Scientist: The target is an archaeal PurM-like C-terminal domain-containing protein: MINTAGIGIRNPLLEKNLKKVVEGDGRSLNSRWLDPRNIRPGDKVIVSGPVGEHAMSIMIARGELGFEAPNIKSDAAPLNHLIDEILEVGGIVAAKDPTRGGLASLLNEWSEVTKIGMIIEEEKIPVSEGVRAASEILGIDPLELANEGKVVLAAPPEIARDILEVLRSHPLGKKAEIIGEFTNEYEGVVVKTEIGGLRYLPMPLGDPVPRIC

The starting minibinder is: MSYLELLDDFIERARGAPLLQNAIRYHRRDYERILEQNPERRENASAEITRKEARYFYKRAKRAIDALRSTGNPAVLAFEREVLRPFYDRYVAQ

The two are predicted to dock like this:
């Protein structure tokens, strides 16, 4: 299990944050870390910003695309200050960076650990126009692309909007969105499309960088 | 000829333009999968694509095609003229 323990080993903000979770809805904690084992149905899924930027920027820098995709830059950034600001407000249940396998891998891992499904709203997931266009040409789901400066949070529904506002006040969280929620209605990760259909978002099988040209 | 068959035919015509082929394949896959997964269409499988659905697919395909214009490949312009514009005129502009 990957978690954010390294950021809060001696961080009293983590203890304060988890205390606020318990005080908020009385849940029992299965972990003293920002660990998916503490997630409950109804918790919201929050992403700190647009996905797919790092992986796509690497492909562009290596000349692997064969077309110009301006305004795609790596999102590489240290997240420790952002995490501290979130913990000052407190009440988040879990946090993880969607690196290898992107959002798709992270959400499926959380669903597998918790045995709780998710419904994710496609139109809420932030993706820049450039990454969107490149992904549609290459046939790669942006949700499978690696990131280096993003965090995904689980938060109780009562405080999710407050957490979103904290994220949006920070340069690294300016385009944060609540993208869905944990639910017992589904097994695994389900995406609600913009036109009303549902699709399964499976665990990625590997790196989604196709051969080009 | 159905829309999916038209897309398949154009994939064959685009052999010299692999980026265009990938874009058309991705568009085709999403068109088929997402429409099949729409609950309202499952209740009326013979229904023609709605304007909302058509707008969704046109927007996505157009975005990819606009990015591919920079390649200068005439097949990109042909796809837009022969496939996307008629699709827009028939299903979106109405």
């Amino acid at each position: 299990m990957i978690n954010t323990a390294g950021i809060g080993i001696r961080n009293p903000l983590l203890e304060k944050n988890l205390k606020k979770v318990v005080e908020g809805d009385g849940r029992s904690l299965n972990s003293r870390w920002l660990d998916p084992r503490n997630i409950r149905p109804g918790d919201k899924v929050i992403v700190s910003g647009p996905v797919g930027e790092h992986a796509m920027s690497i492909m562009i820098a290596r000349g692997e695309l064969g077309f110009e995709a301006p305004n795609i830059k790596s999102d590489a950034a240290p997240l420790n200050h952002l995490i501290d600001e979130i913990l000052e407000v407190g009440g988040i249940v879990a946090a993880k960076d969607p690196t290898r396998g992107g959002l798709a891998s992270l959400l499926n891992e959380w669903s597998e650990v918790t045995k709780i499904g998710m419904i994710i709203e496609e139109e809420k997931i932030p993706v820049s126009e450039g990454v969107r266009a490149a992904s549609e040409i290459l046939g790669i789901d942006p949700l499978e692309l690696a990131n280096e400066g993003k965090v995904v949070l689980a938060a109780p529904p009562e405080i999710a909007r407050d957490i979103l506002e904290v994220l949006r006040s920070h340069p690294l969280g300016k385009k944060a969105e609540i993208i869905g929620e944990f639910t017992n209605e589904y097994e695994g990760v389900v995406v609600k499309t913009e036109i009303g259909g549902l699709r399964y978002l499976p665990m990625p099988l590997g790196d989604p960088v196709p051969r080009i040209c | 000829m159905s829309y999916l068959e038209l897309l398949d035919d154009f994939i064959e015509r685009a052999r010299g333009a692999p980026l265009l082929q990938n874009a058309i394949r991705y568009h085709r896959r999403d068109y088929e999968r997402i429409l099949e997964q729409n609950p309202e269409r499952r209740e009326n499988a013979s229904a023609e694509i709605t304007r909302k659905e058509a707008r969704y697919f046109y927007k996505r395909a157009k975005r990819a095609i606009d990015a591919l214009r920079s390649t200068g490949n005439p097949a990109v312009l042909a796809f837009e003229r022969e496939v996307l514009r008629p699709f827009y005129d028939r299903y979106v502009a109405q």

Colleague: All structures and binding outcomes here are computed, not measured.

Scientist: Binder A23 only grazes target E136 and I137, while Y26 rests against E136 and G139. What do A23I and Y26L do?

Colleague: Predicted binding is essentially unchanged, so the parent sequence stays. In a shifted pose, I23 meets target I137 and L26 moves to R211, while binder L19 loses G66 and I137. The gains and losses may cancel.

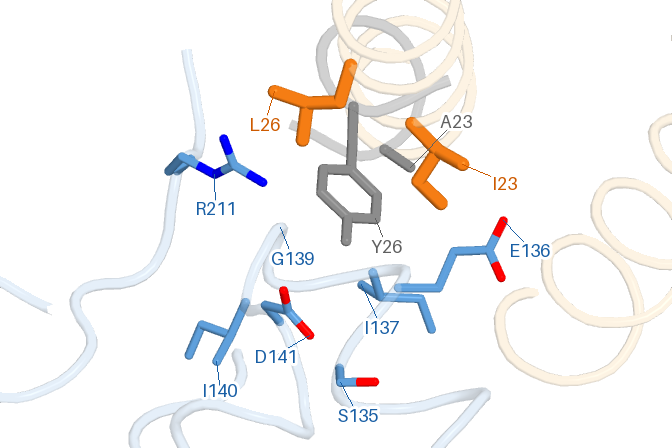
Y26L and A23I near target E136, I137, G139 and R211, with old side chains gray, new ones orange and target residues blue. The close-ups each come from a single predicted structure, whose polar contacts are dashed; only those that persist from model to model count as bonds in the text.

Scientist: Binder L19 lies against target G66 and I137, and F57 against I195. What about L19A with F57E?

Colleague: Predicted affinity falls sharply, and the pair is dropped. No reliable pose emerges, but shrinking one hydrophobic side chain and replacing another with a charge plausibly weakens both patches.

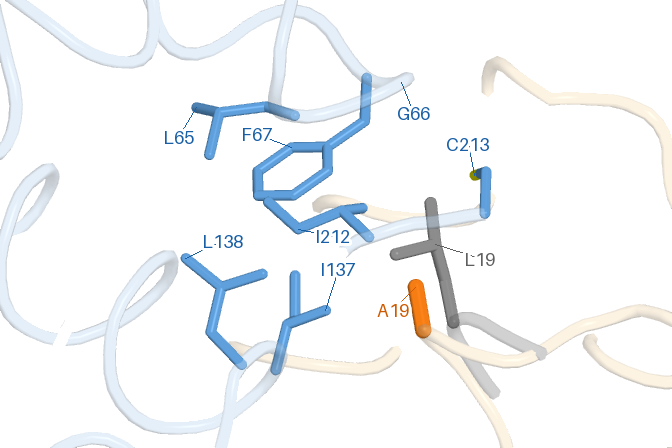
L19A with target G66, F67, I137 and L138.

Scientist: Next come Y56E and L68W. Binder Y56 hydrogen-bonds to target E122 and touches E194 and I195, while L68 contacts I137.

Colleague: The modelled interface deteriorates, so neither is kept. The pose shifts, and W68 spreads over target F67, A69, P70, A133 and I137. However, E56 loses the hydrogen bond and sits near target E194, where repulsion may outweigh the added packing.

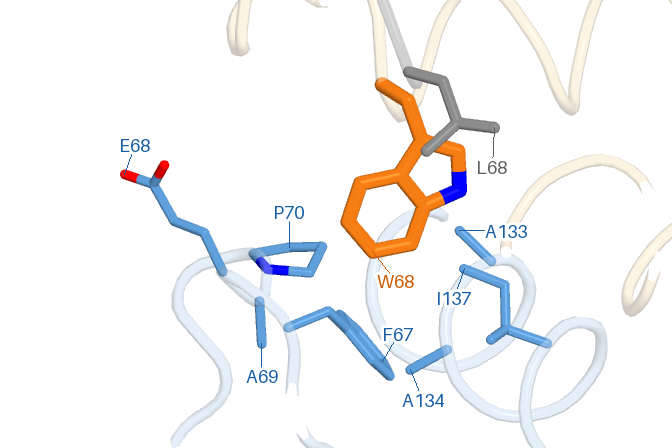
L68W with target F67, A69, P70, A133 and I137.

Scientist: Binder D30 and A61 have no stable contact with the target. How do D30M and A61M fare?

Colleague: Predicted binding is improved, and this becomes the parent sequence. Neither methionine makes a lasting target contact. Elsewhere, binder K52 reaches target I195 as F57 leaves it, and R60 pairs with E122. The effect may be indirect, as these contacts offer no clear explanation.

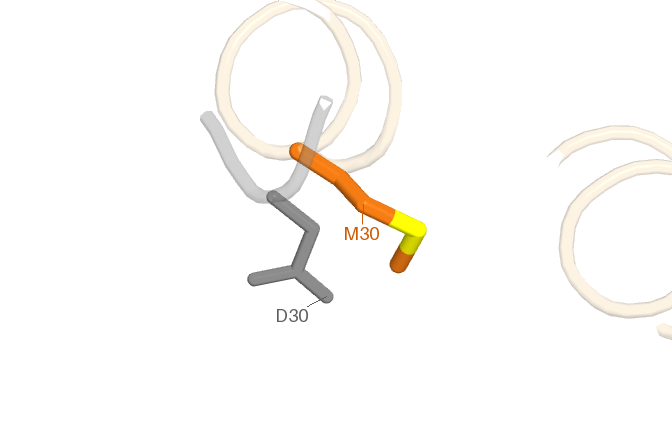
D30M, with no target residue close enough to draw.

Scientist: What about Q37L and R41M? Binder Q37 just brushes target G197, L198 and R199, and R41 has no consistent partner.

Colleague: Predicted affinity rises substantially, and both join the parent sequence. L37 sits against L198, R199 and Y200 on a target strand, M41 covers G196, and binder M30 now reaches R199. Nonpolar side chains probably suit this surface, including the arginine's hydrocarbon stem, though the mutations share the credit.

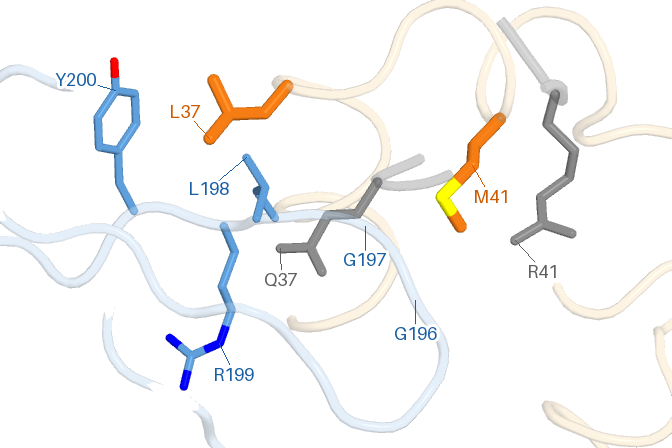
Q37L and R41M with target G196, G197, L198, R199 and Y200.

Scientist: Binder N38, in a loop, touches target G197 and hydrogen-bonds to the L198 backbone, while M41 covers G196. Suppose we take N38A and M41R?

Colleague: That is expected to hurt badly, so the parent sequence stands. Neither new residue holds a target contact. Alanine cannot make the side-chain hydrogen bond, and restoring arginine gives up the methionine's packing, so both may contribute.

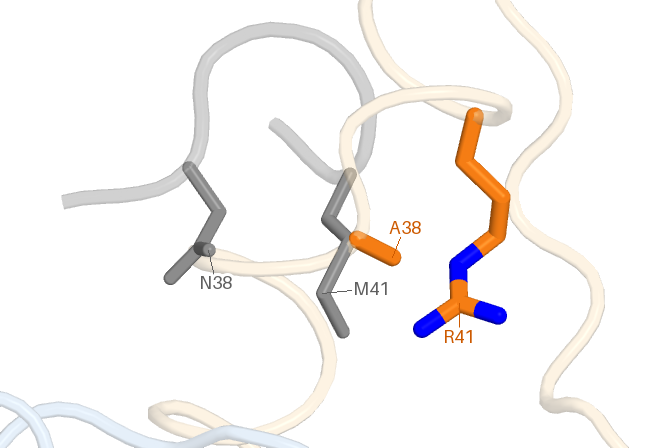
M41R and N38A, with no target residue close enough to draw.

Scientist: Binder N22 skims target E136 and I137, and R29 hydrogen-bonds to the G139 backbone. What happens with N22I and R29Y?

Colleague: Predicted binding is greatly reduced, and both are discarded. The complex cannot be modelled with confidence, so the cause is uncertain. Polar groups able to meet the target's exposed backbone may matter here.

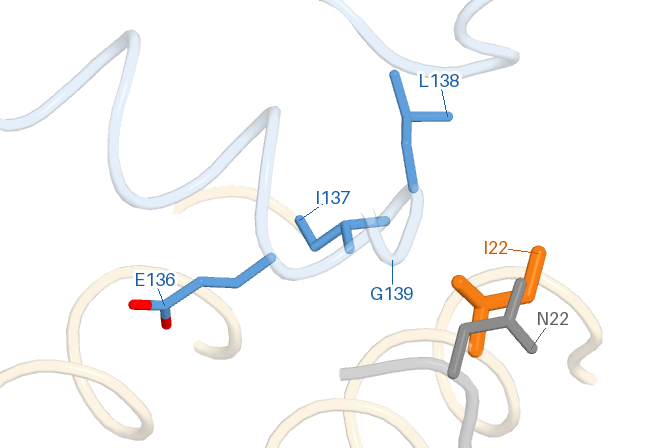
N22I with target E136, I137, L138 and G139.

Scientist: And L19V with N38H? Binder L19 contacts target I137, and N38 holds G197 and L198.

Colleague: Predicted affinity is much lower, and we keep the parent sequence. The binder shifts, V19 moves to target F67, and H38 finds no stable partner. Histidine can hydrogen-bond, but its ring may not match the geometry of asparagine's amide.

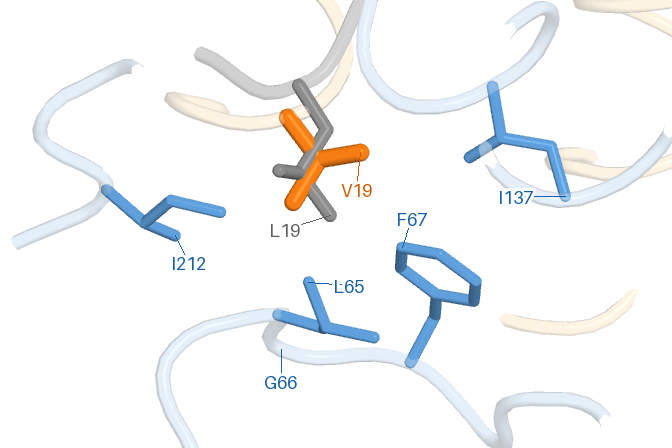
L19V with target G66, F67 and I137.

Scientist: Another candidate pairs L19V with Y26F. Binder L19 touches target I137, and Y26 lies across E136, G139 and D141.

Colleague: Predicted affinity falls, so this is set aside. V19 keeps target I137, and F26 keeps the tyrosine's partners and adds I140, although binder S70 loses E68. The contacts leave it unclear whether the shorter side chain or the missing hydroxyl is responsible.

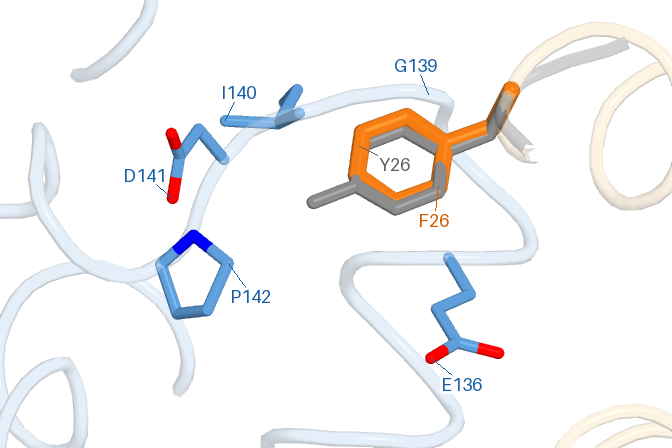
Y26F with target E136, G139, I140 and D141.

Scientist: Binder I34 sits on target T193, I195 and G197, near the bond from N38 to L198. What do I34W and N38G give?

Colleague: The modelled interface deteriorates markedly, and neither carries forward. W34 keeps the same partners, but G38 disengages, and binder M30 and Y31 lose target R199 and I195. Glycine removes the amide and may loosen the loop, though tryptophan's bulk could also interfere.

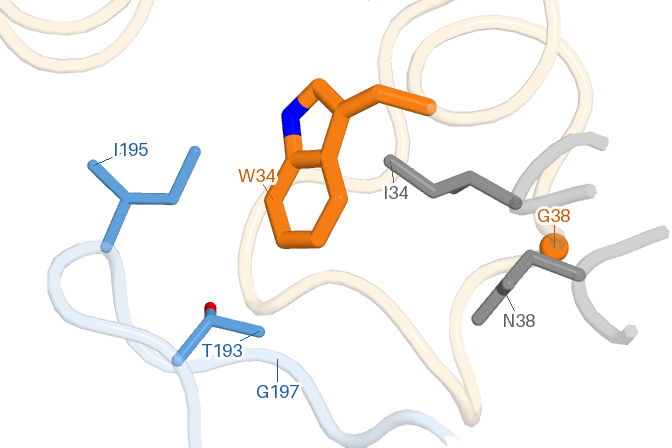
I34W and N38G with target T193, I195 and G197.

Scientist: What if N38G comes with L37A? Binder L37 covers target L198, R199 and Y200, and N38 contacts G197 and L198.

Colleague: Predicted binding is strongly reduced, leaving the parent sequence in place. Both shortened residues lose their hold. Binder M41 gains packing and a backbone hydrogen bond with target L198, apparently too little to compensate.

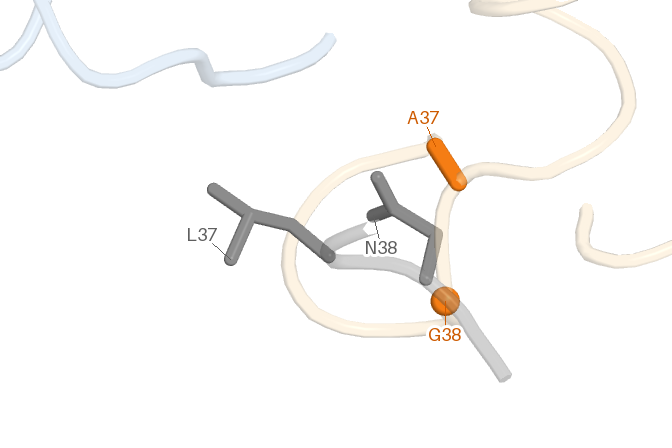
L37A and N38G, with no target residue close enough to draw.

Scientist: How about A23I and L37V? Binder A23 now touches target I137, and L37 spans L198 to Y200.

Colleague: Predicted affinity drops steeply, and the candidate is rejected. I23 contacts target E136 and I137, while V37 retains only Y200. Valine probably lacks leucine's reach, although crowding by I23 cannot be excluded.

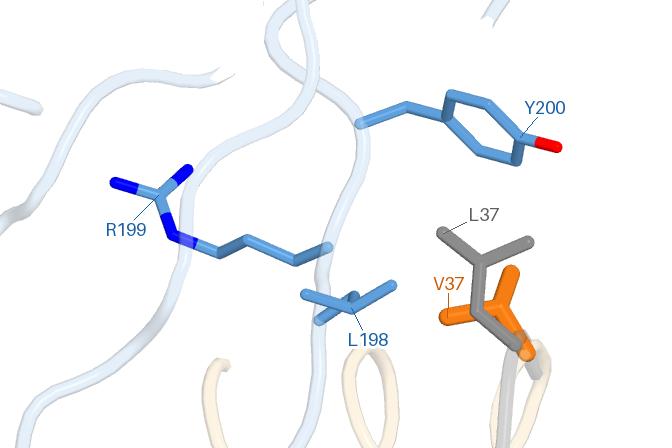
L37V with target L198, R199 and Y200.

Scientist: Binder R33 sits near the like charge of target R199, and N38 bonds to the L198 backbone. What follows from R33Y and N38L?

Colleague: These are expected to hurt considerably and are not adopted. There is no trustworthy pose to inspect. Leucine is close to asparagine in size but lacks its amide, which may cost more than any relief of repulsion gains.

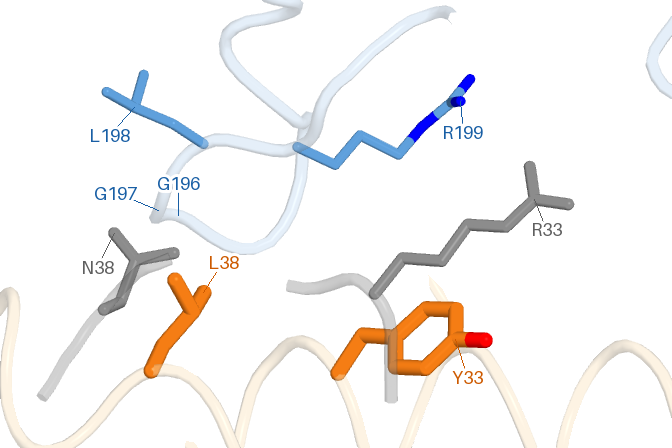
N38L and R33Y with target G197, L198 and R199.

Scientist: Consider H27F and R60K. Binder H27 hydrogen-bonds to target E136. R60 forms salt bridges with E136 and E194 but lies against positively charged R132.

Colleague: Predicted affinity is far lower, so the parent sequence remains. F27 has no lasting contact. K60 keeps the bridge to target E136, loses E194 and stays near R132. Losing histidine's hydrogen bond while retaining the repulsion is a plausible cause.

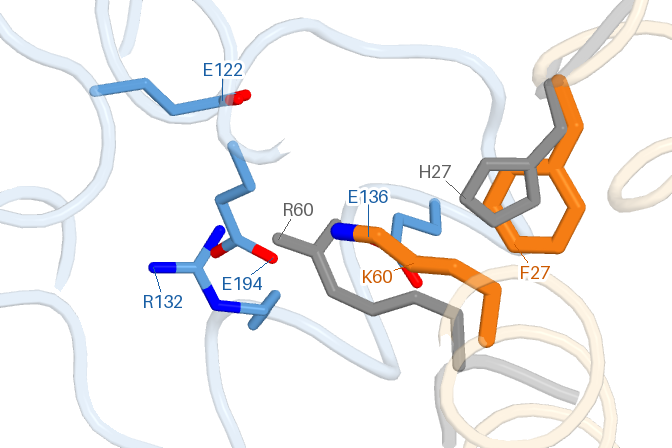
R60K and H27F with target R132, E136 and E194.

Scientist: And R60A alone, at that binder arginine among target R132, E136 and E194?

Colleague: The modelled interface improves, and the mutation is kept. A60 hardly reaches target E136, but binder R63 now forms a salt bridge with it, and N22 hydrogen-bonds to the R211 backbone. Removing a bulky positive residue beside target R132 may be worth more than its salt bridges.

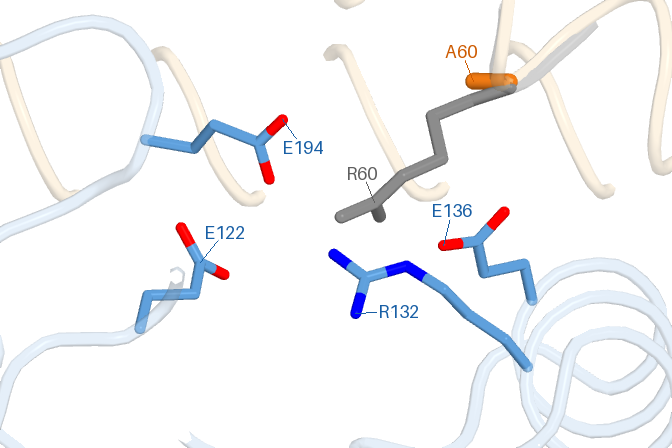
R60A with target E122, R132, E136 and E194.

Scientist: Which design comes out best overall?

Colleague: The one carrying D30M, Q37L, R41M, R60A and A61M. Its interface is modelled with confidence, and its predicted binding is greatly improved over the start: MSYLELLDDFIERARGAPLLQNAIRYHRRMYERILELNPEMRENASAEITRKEARYFYKAMKRAIDALRSTGNPAVLAFEREVLRPFYDRYVAQ

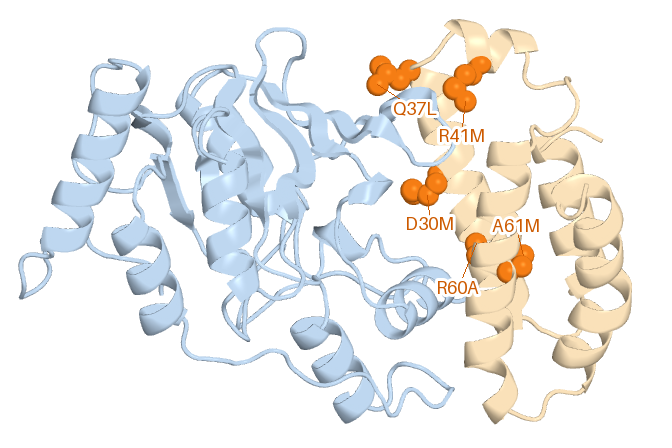
The final complex, with the target pale blue, the binder pale orange and the changed side chains as orange spheres.

Scientist: What does this target want from a binder?

Colleague: The predictions favor nonpolar coverage of target T193 to Y200, with binder L37 along L198 to Y200, M41 on G196, M30 on R199, and Y31, I34 and Y56 around I195. They also favor asparagine at binder 38 for its bond to the L198 backbone, since every candidate replacing it has much lower predicted affinity.

Around target E136 to G139, they favor hydrophobic L19 and L68 against I137, tyrosine at 26, and polar partners: N22 and R29 for the backbone, H27 and R63 for E136. A small residue suits binder 60, near target R132.

They argue against shortening binder 19 or 37, removing those hydrogen-bonding groups, or placing an acid near target E194. Only R60A is assessed alone, so the other preferences are inferences from paired mutations and modelled contacts.